Biochemist: The target is a bacterial serine acetyltransferase: MNSKFKYDYERMSGQKYRFGIKHVVNMLMRHHIRYMFWWRSYERKPTKWKRYILFRYSKKYGIEISPTAHIGEGIYLGHPYNITVGGGAVIGKHVNLHKGCTIGRENRGKREGIPKIGDFVWVGINATIVGNITIGNDVMICPNSFVNFDVPDHSIVLGNPGVVHQKSNATEGYL

The starting binder is a 74-residue minibinder: DEEEKVVEEAKKNLEQALEYLKKNGIFFGYDKYYLFDLAREILRVFIEEIDVSKKEFKKAMKEFKKEAKKILGL

The two are predicted to dock like this:
Amino acid sequence: MNSKFKYDYERMSGQKYRFGIKHVVNMLMRHHIRYMFWWRSYERKPTKWKRYILFRYSKKYGIEISPTAHIGEGIYLGHPYNITVGGGAVIGKHVNLHKGCTIGRENRGKREGIPKIGDFVWVGINATIVGNITIGNDVMICPNSFVNFDVPDHSIVLGNPGVVHQKSNATEGYL
Amino acid sequence: DEEEKVVEEAKKNLEQALEYLKKNGIFFGYDKYYLFDLAREILRVFIEEIDVSKKEFKKAMKEFKKEAKKILGL
Repeated sequence: MNSKFKYDYERMSGQKYRFGIKHVVNMLMRHHIRYMFWWRSYERKPTKWKRYILFRYSKKYGIEISPTAHIGEGIYLGHPYNITVGGGAVIGKHVNLHKGCTIGRENRGKREGIPKIGDFVWVGINATIVGNITIGNDVMICPNSFVNFDVPDHSIVLGNPGVVHQKSNATEGYL
Repeated sequence: DEEEKVVEEAKKNLEQALEYLKKNGIFFGYDKYYLFDLAREILRVFIEEIDVSKKEFKKAMKEFKKEAKKILGL
């Protein structure tokens, strides 16, 4: 069993990871938990069959997390529809990704590349984070924000284009 | 052996979860065929993690299909 999935499960279910009936019921009823189970299973041991299963989830729920992304333990997929994470993206531990958000590649210019996101980051509904940029630790990216620049630790980012506001414990009450 | 033990435990837990959902009604809005398909998907994931032989995989899936259909009244 992938140890990172244990923390993913606990964050998304609100329950301690314990193999048994409750765990299976959560798997049966919560598609974001199932998706991360398969994603972590593929991460540990890639096969064409697991890749096909992940593809079915992209078709049904719009969850498109590239198998080449690097994702720390304890990811939380909130309102889990239409979440996009591009290939090569780096995401730290204890990160929330919410409906409609995009961690995307920039193909041109100084910011060509894919984002690196730190630990304890909250990415709001429909937020867009693109390009070869770094998002620090303890960062809240507010809903509908557009971020194509570096964001330091302890920040709240609001708006399109995003505006950075420094704040200790920026994600308090949200992770 | 240990592989058979883990497969049997996974099957038992899935069967018990289906019994629980049956007993408590379809309060999640899912129909029997959908639950059947999801349960097979979940068992497949667990068995793939164990890396059992193709023969053992087929046996486990066949046995589970039979029991799950029975539980769900299919």

How does it sit?

Structural biologist: Every structure and change in binding here is computed, not measured. Two binder helices cover a largely helical patch. The first lies along the target's Phe19, Ile21 and Val24, the connecting loop meets its Met29, and the second crosses its Leu28, Arg34, Phe37 and Trp38. Each round is compared with the reference, the best design so far.

Biochemist: The binder's Leu38 rests against the target's Leu28 and Arg34. Does leucine 38 to asparagine damage the interface?

Structural biologist: No, predicted binding improves, and this becomes the reference. Asn38 hydrogen-bonds to Arg34 and the Leu28 backbone, so an amide may suit this partly polar spot.

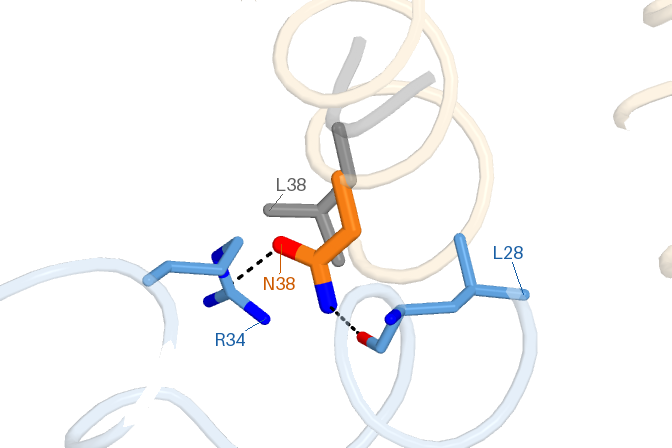
Leucine 38 to asparagine by Leu28 and Arg34, with the old side chain gray, the new one orange and target residues blue. Dashes in these pictures mark polar contacts in a single prediction; the text counts only contacts that most of the models share.

Biochemist: Our Glu41 pairs with the target's Arg34 and hydrogen-bonds to Trp38 and Tyr57. Is glutamate 41 to aspartate worth it?

Structural biologist: Not for binding; little change is expected, so Glu41 stays. Aspartate gives up those bonds but touches Trp38 and Ile53 and pairs with Arg56, perhaps an even trade.

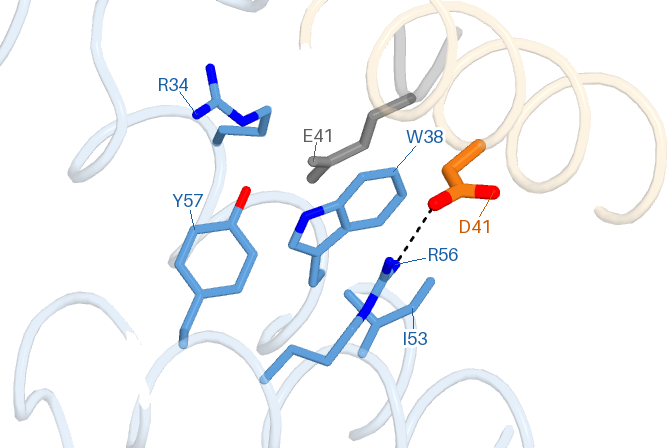
Glutamate 41 to aspartate amid the target's Arg34, Trp38, Arg56 and Tyr57.

Biochemist: Our Ala17 sits against the target's Val24. Is the effect of alanine 17 to glutamate positive, negative or null?

Structural biologist: Strongly negative in the prediction, so we keep alanine. No reliable pose emerges; a larger, charged group probably fits poorly against that hydrophobic surface.

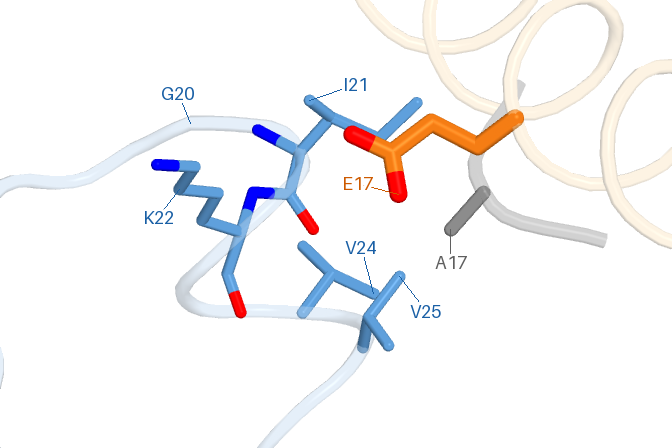
Alanine 17 to glutamate, laid onto the earlier pose near the target's Ile21, Val24 and Val25.

Biochemist: Our Ala39 only grazes the target's Leu28. Is alanine 39 to leucine favourable?

Structural biologist: Unfavourable, as modelled, and it is dropped. The binder's placement becomes uncertain, so contacts offer no explanation, though room may be short.

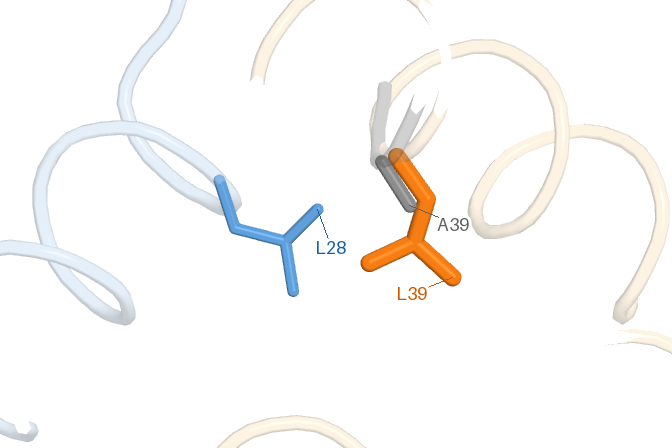
Alanine 39 to leucine beside the target's Leu28.

Biochemist: Our Ile42 contacts the target's Met27, Leu28 and Arg34. With isoleucine 42 to valine, do we lose affinity?

Structural biologist: No, a large gain is predicted, making this the reference. Valine keeps Met27 and Leu28 and leaves Arg34. Isoleucine's particular shape may fit awkwardly, but the contacts hardly explain so large an effect.

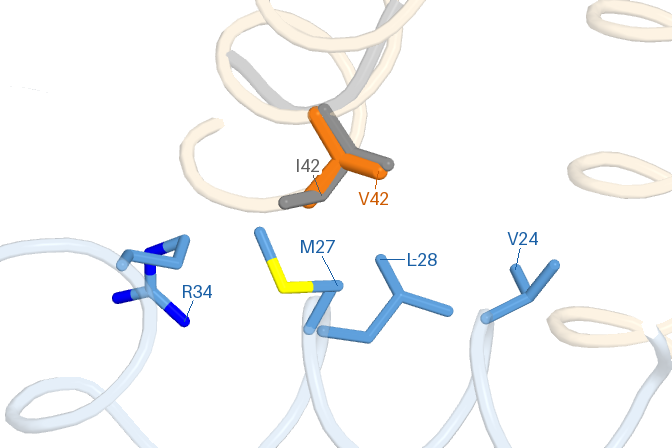
Isoleucine 42 to valine near the target's Met27, Leu28 and Arg34.

Biochemist: Our Leu14 touches the target's Leu28, and our Val45 its Met27, Phe37 and Trp38. Which way do leucine 14 to glutamate and valine 45 to isoleucine move binding?

Structural biologist: Sharply downward, by prediction, with no dependable pose, so neither is kept. Buried charge at 14 or crowding at 45 could be responsible.

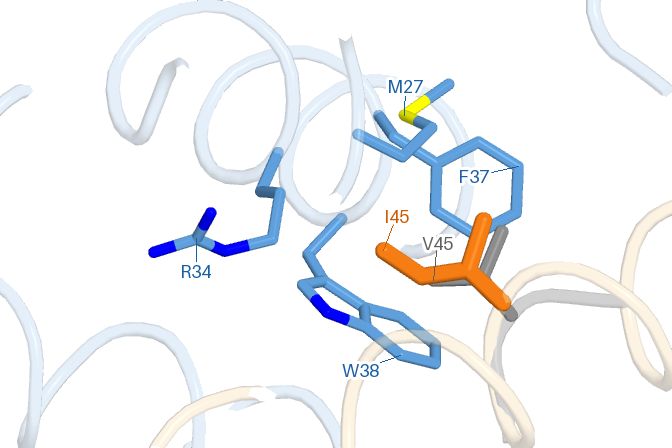
Valine 45 to isoleucine by the target's Met27, Phe37 and Trp38.

Biochemist: Next come glutamine 16 to valine, asparagine 38 to glutamine and valine 42 to isoleucine. Gln16 brushes the target's Ile21, Asn38 bonds to Leu28 and Arg34, and Val42 meets Met27 and Leu28. Does the interface suffer?

Structural biologist: Yes, predicted binding suffers badly, and the reference stands. Val16 settles against Ile21, but Gln38 loses both hydrogen bonds and Ile42 returns to Arg34. Undoing the earlier gain at 42 probably contributes.

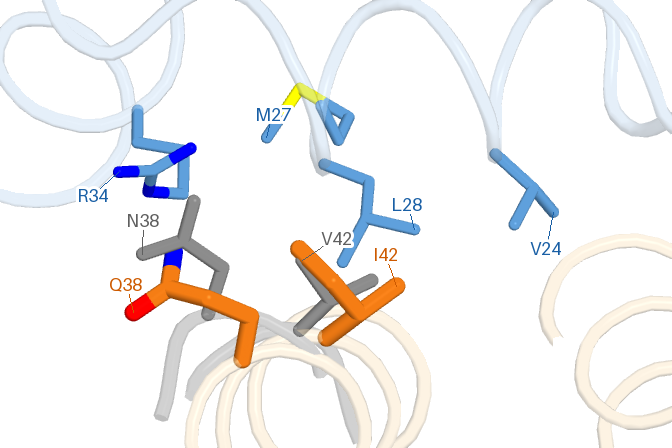
Valine 42 to isoleucine and asparagine 38 to glutamine around the target's Leu28 and Arg34.

Biochemist: Our Asp37 has no consistent partner, while our Phe46 lies against the target's Phe19, His23 and Val24. Are aspartate 37 to arginine and phenylalanine 46 to tyrosine worthwhile?

Structural biologist: Probably not together; binding is predicted to fall, and both are set aside. Tyr46 keeps its contacts and hydrogen-bonds to His23, but Arg37 approaches the target's Arg56. Repulsion is a plausible cause.

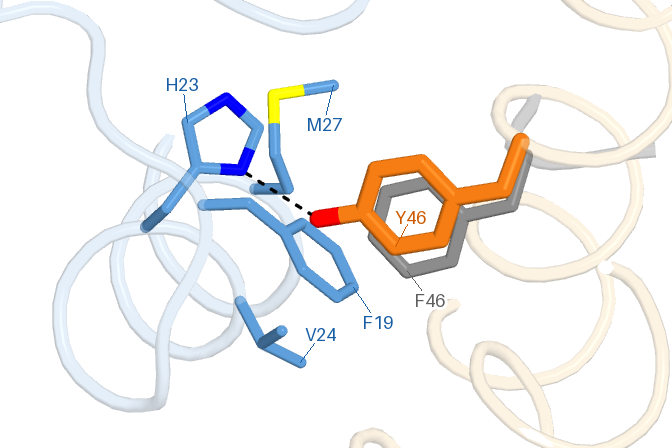
Phenylalanine 46 to tyrosine near the target's Phe19, His23 and Val24.

Biochemist: Our Leu21 touches the target's Val25, and our Glu49 its Met1 and Phe37. What is the effect of leucine 21 to tyrosine with glutamate 49 to arginine?

Structural biologist: Very negative, computationally, so the reference holds. Tyr21 shifts to Met29, and Arg49 adds a hydrogen bond to the target's Tyr17. Our Leu14 and Ala17 lose their packing, suggesting that the first helix is dislodged.

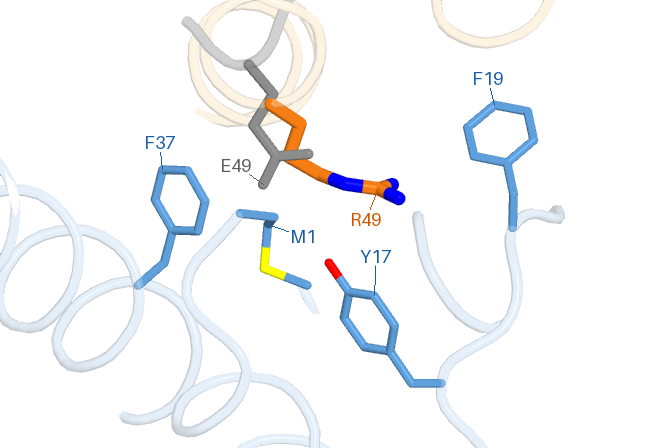
Glutamate 49 to arginine by the target's Met1, Tyr17 and Phe37.

Biochemist: Our Glu48 touches the target's Trp38 and pairs with Lys50. Is glutamate 48 to aspartate favourable or unfavourable?

Structural biologist: Neither; it looks neutral in the prediction, and Glu48 remains. Aspartate meets Phe37 and Trp38 and hydrogen-bonds to Ser41, perhaps offsetting the lost salt bridge.

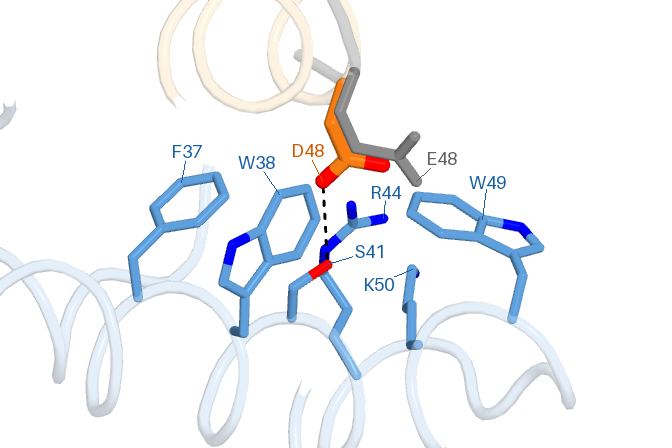
Glutamate 48 to aspartate among the target's Phe37, Trp38, Ser41 and Lys50.

Biochemist: Now leucine 14 to phenylalanine, valine 42 to leucine and valine 45 to glycine. Leu14 meets the target's Leu28, Val42 its Met27 and Leu28, and Val45 its Met27, Phe37 and Trp38. Do we lose affinity?

Structural biologist: No, predicted affinity rises, and all three enter the reference. Phe14 reaches Phe19 and Val24, while Leu42 extends to Arg34, Phe37 and Trp38, although our Asn38 loses its hydrogen bonds. Glycine makes little contact and may leave room for leucine, but no substitution can be credited alone.

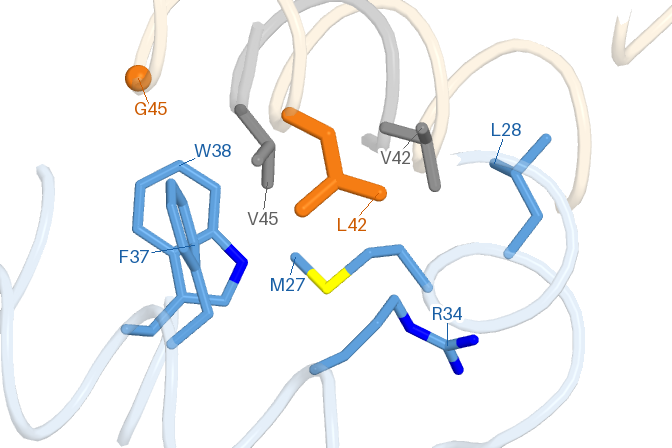
Valine 42 to leucine and valine 45 to glycine against the target's Met27, Phe37 and Trp38.

Biochemist: Our Phe46 now contacts the target's Met1 and Phe19. Where does phenylalanine 46 to glycine take binding?

Structural biologist: Far downward in the model, so it is discarded. Glycine makes no lasting contact, and our Ala10 and Phe14 also lose Phe19. The ring probably holds a hydrophobic cluster together.

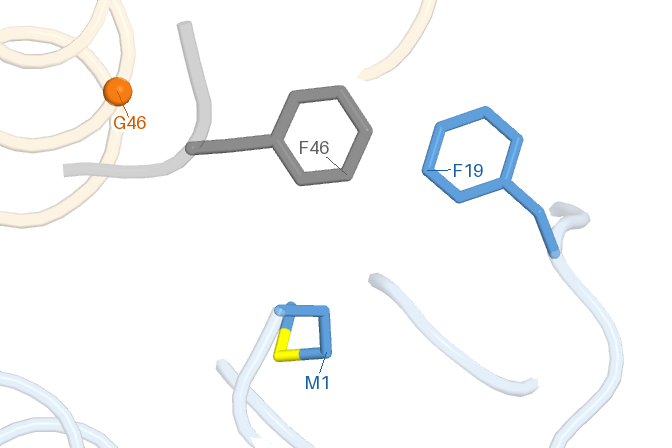
Phenylalanine 46 to glycine beside the target's Met1 and Phe19.

Biochemist: Our Tyr34 hydrogen-bonds to the target's Arg34 and Tyr61 and leans on Lys60; our Phe46 still meets Met1 and Phe19. Do tyrosine 34 to glutamate and phenylalanine 46 to tyrosine harm the interface?

Structural biologist: No, binding is expected to benefit, and both join the reference. Glu34 pairs with Lys60, while Tyr46 adds Phe37 and a hydrogen bond to His23. Either could help, which casts more suspicion on Arg37 in the earlier pairing.

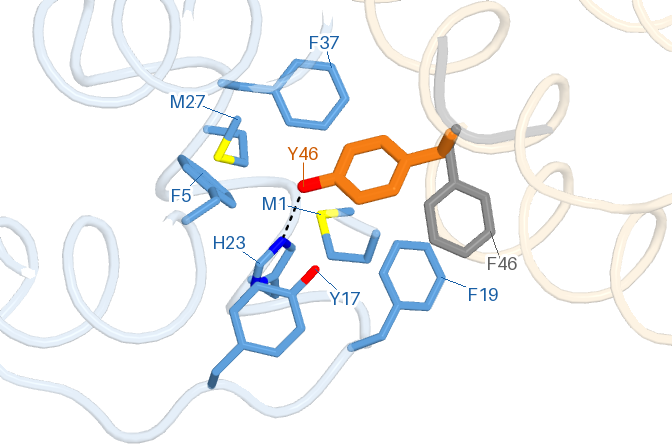
Phenylalanine 46 to tyrosine with the target's Phe19, His23 and Phe37.

Biochemist: Our Leu21 now lies on the target's Leu28 and Met29. Is leucine 21 to methionine worth making?

Structural biologist: Not for binding, which is predicted to stay about level, so the reference is unchanged. Methionine also reaches Val25, but both flexible hydrophobic chains seem to serve.

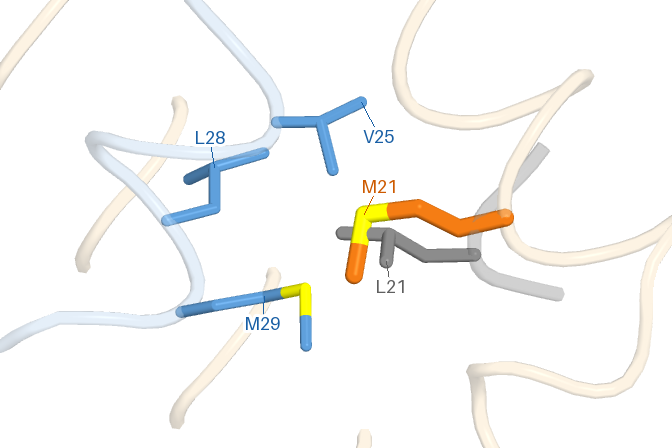
Leucine 21 to methionine by the target's Val25, Leu28 and Met29.

Biochemist: Take asparagine 13 to threonine, leucine 21 to methionine and isoleucine 26 to methionine. Asn13 touches the target's Phe19 and Gly20, Leu21 its Leu28 and Met29, and Ile26 nothing consistently. Positive, negative or null?

Structural biologist: Positive, as predicted, giving a new reference. Thr13 adds Ile21, Met21 adds Val25, and Met26 reaches Met29. Since Met21 alone looks neutral, the added packing at 13 or 26 probably matters.

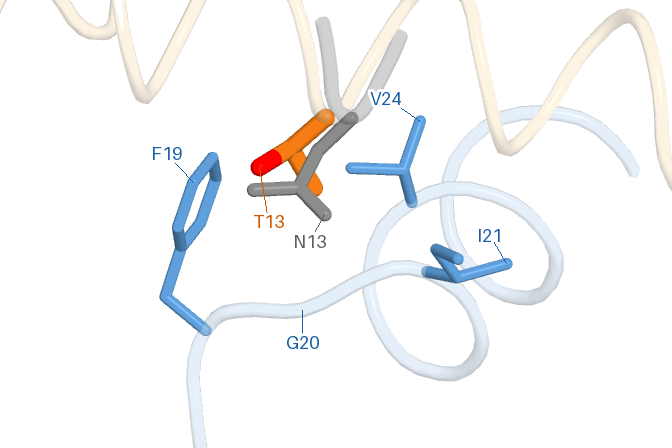
Asparagine 13 to threonine near the target's Phe19, Gly20 and Ile21.

Biochemist: Our Gly45 skims the target's Phe37, Trp38 and Trp49; Tyr46 engages its Phe19, His23 and Phe37; Glu49 pairs with its Arg44. Are glycine 45 to isoleucine, tyrosine 46 to isoleucine and glutamate 49 to aspartate favourable?

Structural biologist: Highly unfavourable in the prediction, and none is kept. Ile45 contacts more of the target and Asp49 keeps its salt bridge, but Ile46 retains only Phe37, and our Glu48 loses Lys50. Losing the ring and crowding position 45 may both cost.

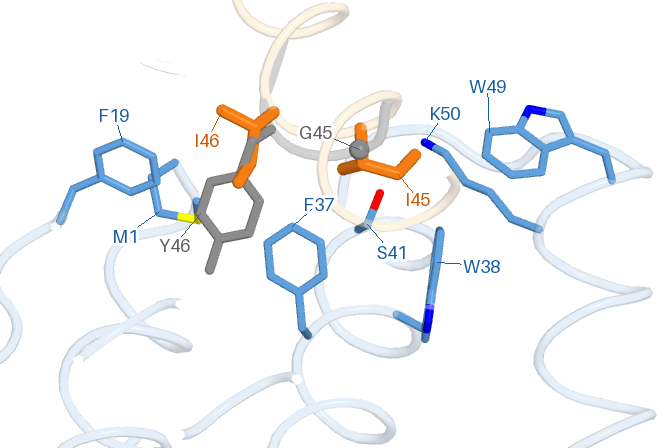
Tyrosine 46 to isoleucine and glycine 45 to isoleucine by the target's Phe19, Phe37 and Trp38.

Biochemist: Which design is best overall?

Structural biologist: The one from round fifteen, with a confidently modelled interface and far better predicted binding than the start: DEEEKVVEEAKKTFEQALEYMKKNGMFFGYDKYELFDNARELLRGYIEEIDVSKKEFKKAMKEFKKEAKKILGL

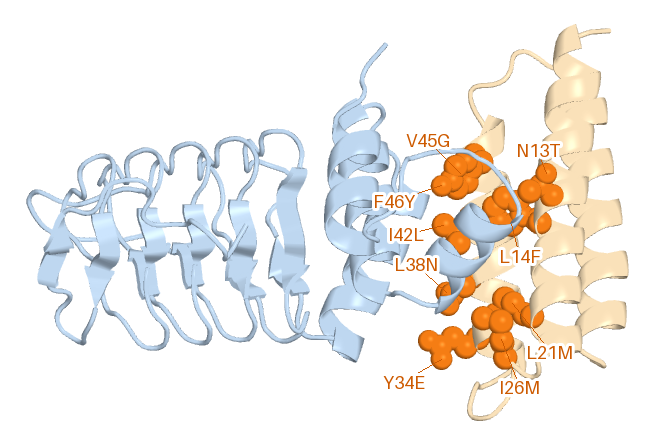
The final complex, with the target pale blue, the binder pale orange and side chains that differ from the start as orange spheres.

Biochemist: What does this target want from a binder?

Structural biologist: The predictions favour close hydrophobic packing bordered by acidic residues. The binder's Phe14 and an aromatic ring at 46 surround the target's Phe19, with tyrosine also bonding to His23. Position 42 suits valine, or leucine when accompanied by Gly45 and Phe14. Small Ala17 and leucine or methionine at 21 cover the target's stretch from Ile21 to Met29, flanked by our Thr13 and Met26. Asparagine is preferred to leucine at 38, although its hydrogen bonds do not persist. Glutamates at 34, 41, 48 and 49 meet the target's Lys60, Arg56, Lys50 and Arg44.

The predictions argue against glutamate at 17, leucine at 39, isoleucine at 42 and removing the ring at 46. Glutamate at 14, tyrosine at 21, isoleucine at 45 and arginine at 37 or 49 are also suspect, though each appears only alongside other substitutions.